The target was a DUF3168 domain-containing protein from Butyricimonas, or possibly one domain of it. The binding site lay mostly on strands and their neighboring loops, where nonpolar side chains sat among charged ones.

Target sequence: MRTEKAIAGIFNGVVNAYNMVSSVESLPYAVFQVSENPVSSKDGVYRYDCSVVINIVAGNFDECKDISDRVMKNLLSLREDDLSVTNLTGFGETDGDIYMRKIECLIIEFV

Starting design, a 78-residue minibinder: SRPRLSDEELERLADALEAWFRRRVRRADSDEEAERLARIYLMELRRMWGQATEPRAQARIRRAREVVERVLAEWRRQ

All structures and binding outcomes described here were computational predictions, and none was measured.

The binder's first helix laid Leu13, Leu17 and Trp20 against target Phe110, while its second brought Ile40, Met43 and Glu44 to target Tyr46. Each variant was compared with the parent, the best design up to that point. Substitutions always refer to binder residues.

Pro3Ser/Arg36Lys had a neutral predicted effect. In the binder's N-terminal loop, Ser3 only grazed target Asn87, against which proline had packed. In the second helix, Lys36 kept the positive charge and rested on target Asp43 as arginine had. This pair of modest changes was tolerated but was not carried forward.

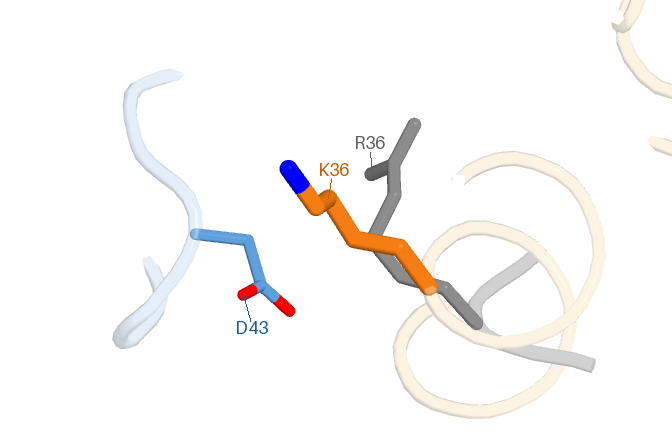
Arg36Lys beside target Asp43, with the old side chain in gray, the new one in orange and target residues in blue. Each close-up shows one of several predicted models, with close polar atoms joined by dashes; the text goes by what most predictions agree on, which may be fewer bonds.

Pro3Thr/Glu9Ser underperformed in silico. The parent's Glu9, in the first helix, packed on target Thr86 and hydrogen-bonded to the backbone of target Asn87. Serine is uncharged and may be too short to do the same, but the variant could not be placed reliably on the target, and Thr3 may also have contributed.

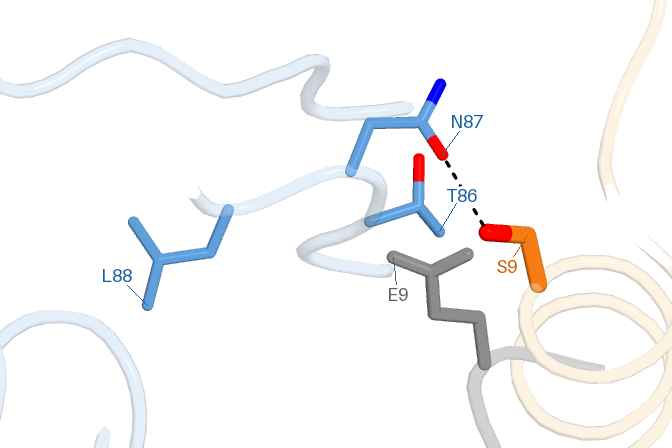
Glu9Ser with target Thr86, Asn87 and Leu88.

For Leu5Trp/Glu44Leu, the predicted effect was strongly negative, and no dependable binding mode emerged. Loop residue Leu5 had rested on target Thr86, where tryptophan would need more room. Glu44 had formed a hydrogen bond with target Tyr46 and a salt bridge with target Arg47, neither of which a leucine side chain can supply. Either change could explain the loss.

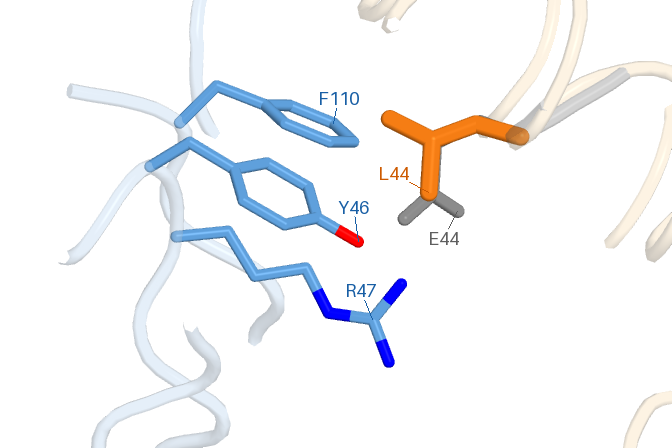
Glu44Leu near target Tyr46, Arg47 and Phe110, with the variant overlaid on the parent's pose.

Glu9Asp/Arg36Glu outperformed the starting design by a wide margin in silico and became the parent. Asp9 kept glutamate's contacts with target Thr86 and Asn87 using a shorter side chain. Position 36 reversed its charge and now packed on target Lys42, a plausible partner for an acid, although target Asp43 remained close. Binder Ile40 also gained contact with target Ser41, while binder Met43 left target Tyr46. The benefit could not be assigned to either substitution alone.

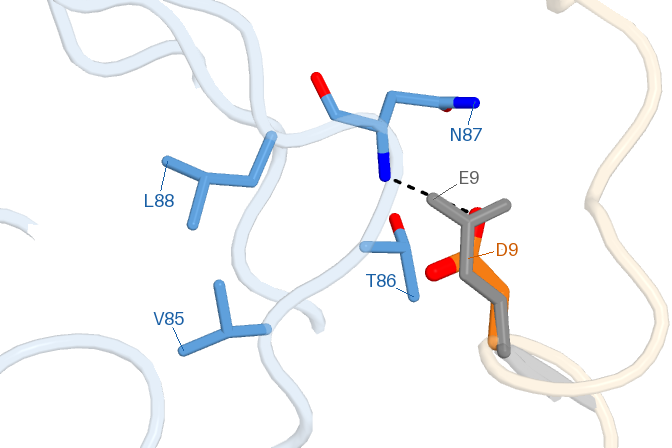
Glu9Asp with target Val85, Thr86, Asn87 and Leu88.

The predicted effect of Leu13Phe was negative. Phenylalanine still packed on target Ile108 and Phe110 and kept the backbone hydrogen bond to target Ser84, but lost leucine's packing against that serine. Both residues are hydrophobic, so shape was the likelier issue: a flat, rigid ring may fit here less well than a branched chain.

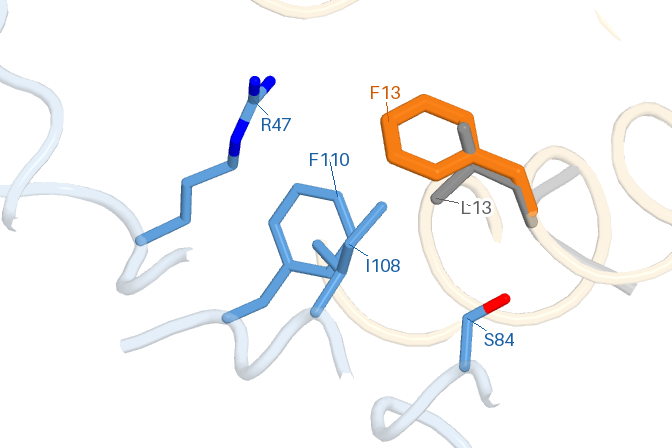
Leu13Phe among target Arg47, Ser84, Ile108 and Phe110.

Ala16Tyr/Ile40His underperformed the parent in silico, and the binder adopted a different pose. Ala16, in the first helix, had touched target Asp82 and Phe110, whereas Tyr16 packed on target Leu76 and Val85 and hydrogen-bonded to the target backbone. His40 left isoleucine's place beside target Ser41 and Tyr46 for target Ser84, Thr86, Ile108 and Phe110. These contacts belonged to a rearranged interface and could not be read as additions to the old one.

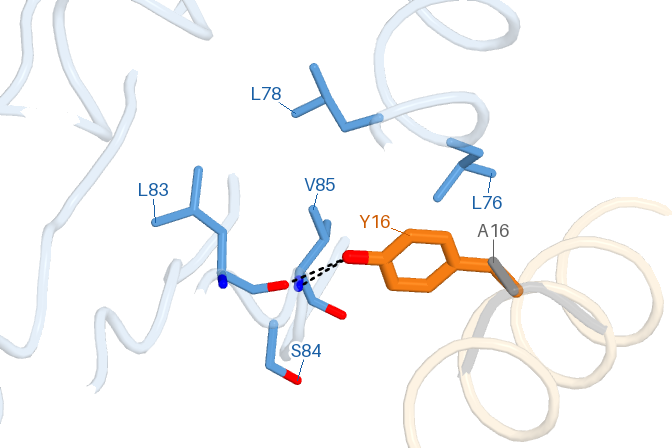
Ala16Tyr near target Leu76, Leu83, Ser84 and Val85, with the parent overlaid on the new pose.

Pro3Asn/Ile40Gly had a large negative predicted effect and left the binder's placement uncertain. Pro3 had only brushed target Asn87 in this parent, making position 40 the likelier cause. Glycine offers no side chain to pack on target Ser41 and Tyr46, and it also tends to destabilize helices.

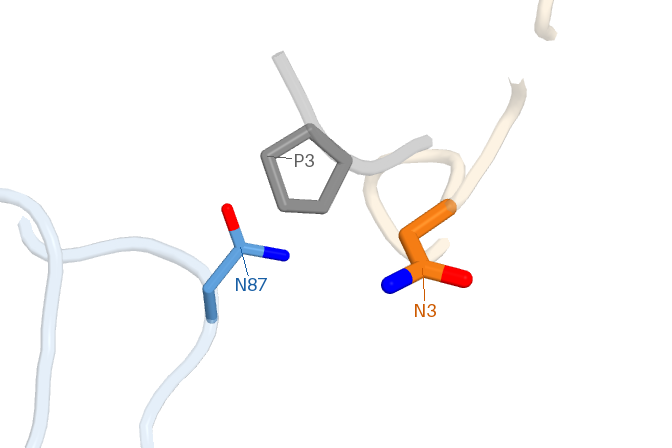
Pro3Asn beside target Asn87, with the variant overlaid on the parent's pose.

In silico, Arg12Lys/Glu36His underperformed badly. Arg12, in the first helix, had hydrogen-bonded to the backbone of target Val85, which the shorter lysine scarcely reached. His36 made hydrogen bonds to target Ser41 and Asp43, but gave up the negative charge beside target Lys42. Whichever change mattered more, new hydrogen bonds did not ensure a better design.

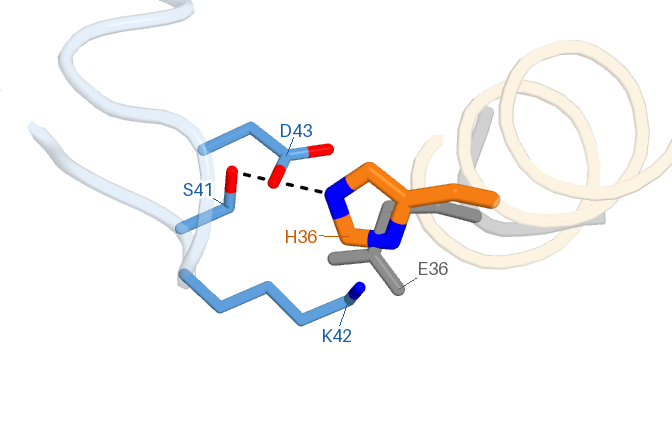
Glu36His with target Ser41, Lys42 and Asp43.

With Asp9Ile, the predicted effect was sharply negative. Isoleucine still packed on target Thr86 but could not hydrogen-bond to the backbone of target Asn87. Binder Arg4 also lost its backbone bond to that residue, and binder Arg12 switched from the backbone of target Val85 to that of Leu76. This single substitution suggested that the carboxylate helped hold the surrounding polar contacts in place.

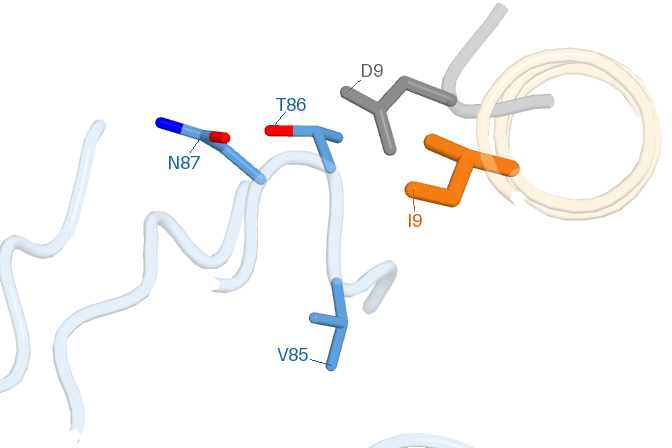
Asp9Ile with target Val85, Thr86 and Asn87.

Pro3Lys/Arg12His greatly outperformed the parent in silico and replaced it. Lys3 packed on target Asn87, which proline had barely reached. His12 traded arginine's bond to the target Val85 backbone for packing and a hydrogen bond with target Arg79. Binder Asp9 gained a salt bridge to that same arginine, and binder Glu44 gained packing on target Phe110. Removing the positive charge at position 12 may have let target Arg79 approach, although the share due to Lys3 was unknown.

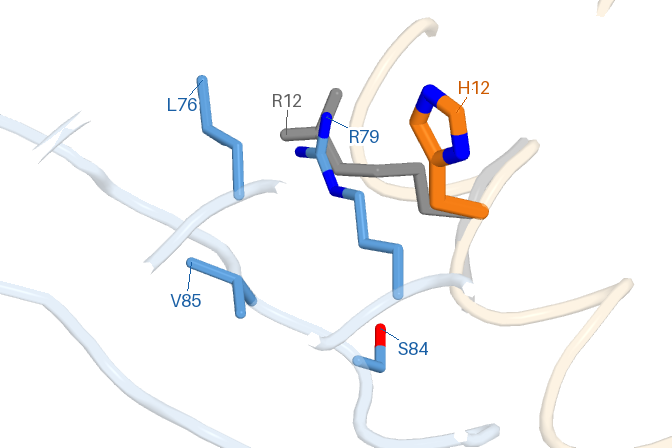
Arg12His with target Leu76, Arg79, Ser84 and Val85.

Arg24Tyr/Glu44Leu was strongly negative in its predicted effect, with no convincing pose. Arg24, in the first helix, had hydrogen-bonded to the backbone of Val111, the target's terminal residue, a role for which tyrosine may be poorly suited. Leu44 again removed the polar group that engaged target Tyr46 and Arg47.

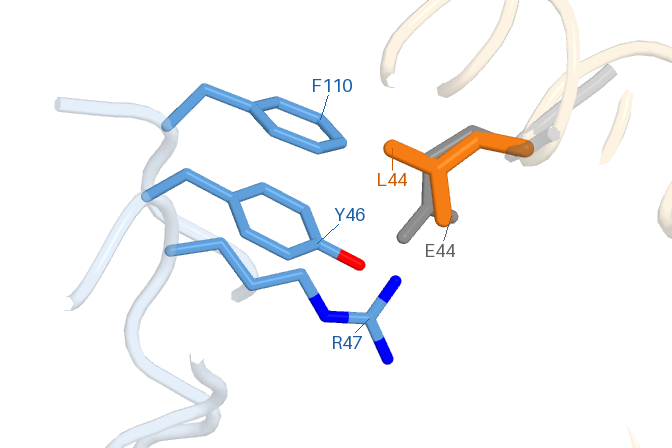
Glu44Leu beside target Tyr46, Arg47 and Phe110, with the variant superimposed on the parent's pose.

Glu8Asp/Arg39Tyr performed about as well as the parent in silico and was not kept. In the first helix, Asp8 formed a salt bridge with target Arg79, which glutamate had only skimmed. In the second, Tyr39 made no lasting target contact, where arginine had brushed target Lys42. Both changes may have mattered little, or their effects may have cancelled.

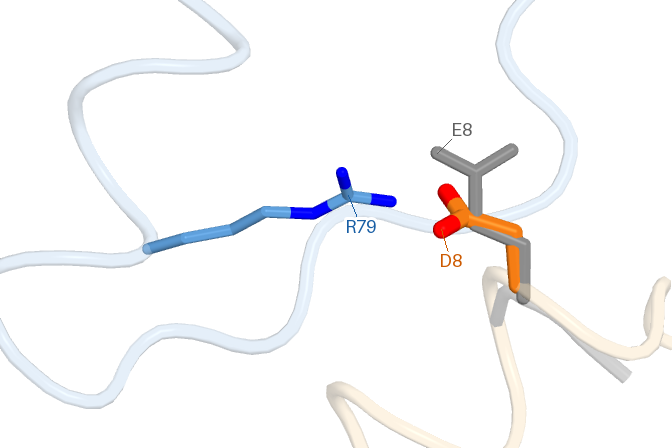
Glu8Asp beside target Arg79.

Glu8Trp/Glu44Leu heavily underperformed in silico and could not be positioned with confidence. Trp8 replaced an acid near target Arg79 with a bulky ring, while Leu44 could not reproduce glutamate's bonds to target Tyr46 and Arg47. Glu44Leu had now accompanied large losses with three different partners, strongly implicating it, though it had not been tried alone.

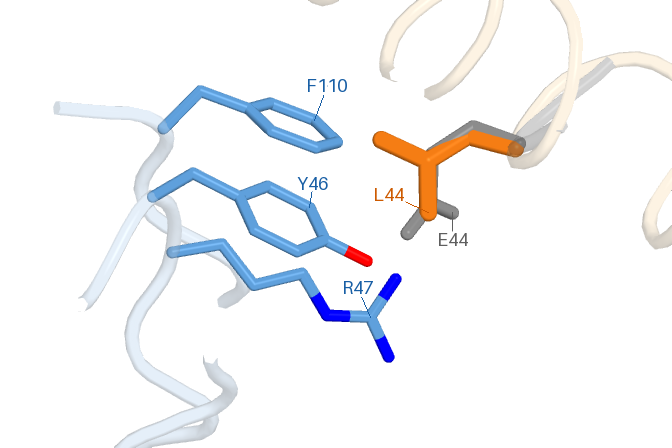
Glu44Leu and target Tyr46, Arg47 and Phe110, with the variant placed on the parent's pose.

The predicted effect of Ala19His was positive, and this variant became the parent. From the first helix, alanine had hardly reached target Asp82, whereas histidine packed against it and formed a hydrogen bond. A longer side chain able to donate to a carboxylate probably explained the gain. It came even though binder His12 lost its hydrogen bond to target Arg79 and binder Leu13 its backbone bond to target Ser84.

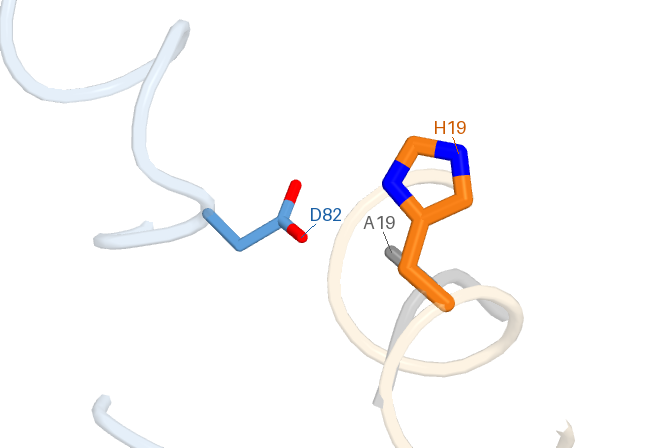
Ala19His beside target Asp82.

Ala16His/Trp20Ile markedly underperformed in silico. His16 extended alanine's contact with target Asp82 to Leu83 and Ser84. Ile20 touched only target Asp82, giving up tryptophan's packing on target Phe110 and Val111 and its hydrogen bond to the Val111 backbone. Binder Leu13 also left target Phe110, and the bonds from binder Glu8 to target Arg79 and binder His19 to target Asp82 disappeared. Crowding at position 16, loss of the large ring at 20, or both may have unsettled the helix.

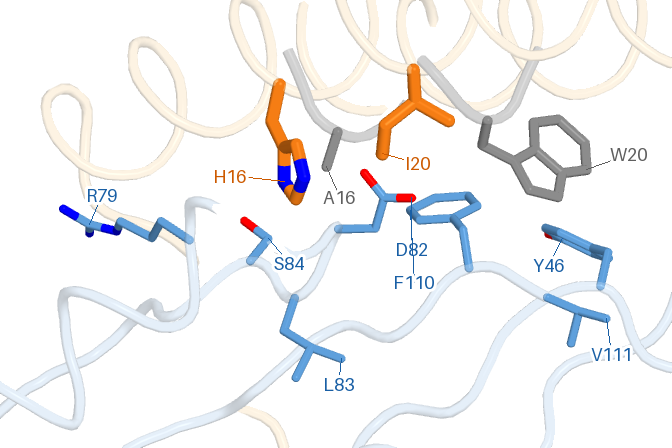
Ala16His/Trp20Ile with target Tyr46, Arg79, Asp82, Leu83, Ser84, Phe110 and Val111.

Ala16Tyr on its own had a negative predicted effect. Tyrosine reached well beyond alanine's contact with target Asp82, packing on target Leu83, Ser84 and Phe110 and hydrogen-bonding to target Arg2 and the Phe110 backbone. However, binder Leu13 lost its packing on target Phe110, as did binder His19 on target Asp82 and binder Glu44 on target Arg47. The ring apparently made its contacts at its neighbors' expense, consistent with the other variants that enlarged this position.

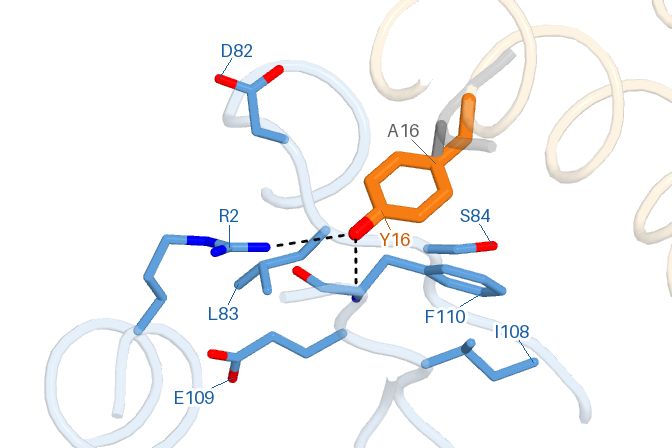
Ala16Tyr among target Arg2, Asp82, Leu83, Ser84 and Phe110.

The best design overall carried Pro3Lys/Glu9Asp/Arg12His/Ala19His/Arg36Glu. It far outperformed the starting design in silico, and its interface was predicted with confidence.

Final sequence: SRKRLSDEDLEHLADALEHWFRRRVRRADSDEEAEELARIYLMELRRMWGQATEPRAQARIRRAREVVERVLAEWRRQ

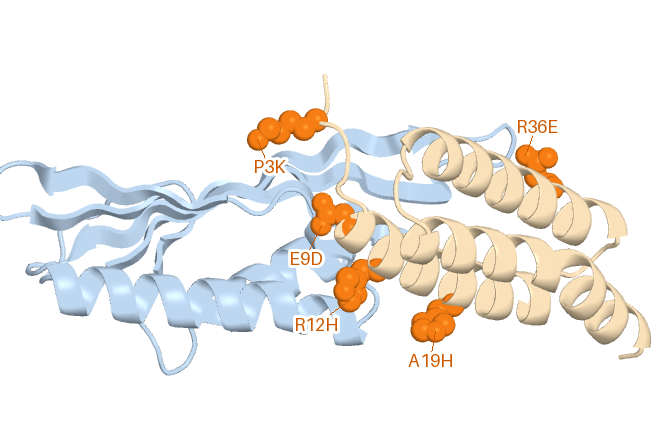
The final complex, with the target in pale blue, the binder in pale orange and side chains that differ from the start as orange spheres.

The predictions favored a binder that covered target Ile108, Phe110 and Val111 with well-fitting nonpolar side chains: leucine at 13, the unvaried Leu17 and the large ring of Trp20, with a small alanine at 16 between them. Around that patch, they favored polar partners matched to the target. The clearest cases were an acid at binder position 9, facing target Arg79 and the Asn87 backbone, and histidine at 19, facing target Asp82. Substitutions made in pairs also supported keeping Glu44 against target Tyr46 and Arg47 and Ile40 against target Ser41 and Tyr46. Likewise, they supported His12 by target Arg79, Lys3 by target Asn87 and Glu36 by target Lys42.

The predictions argued against aromatic bulk at 13 or 16 and hydrophobic replacements for the acids at 9 and 44, and more tentatively against shrinking Trp20 or Ile40. On this target, a new contact was no guarantee of better predicted binding, especially when it displaced the packing already in place.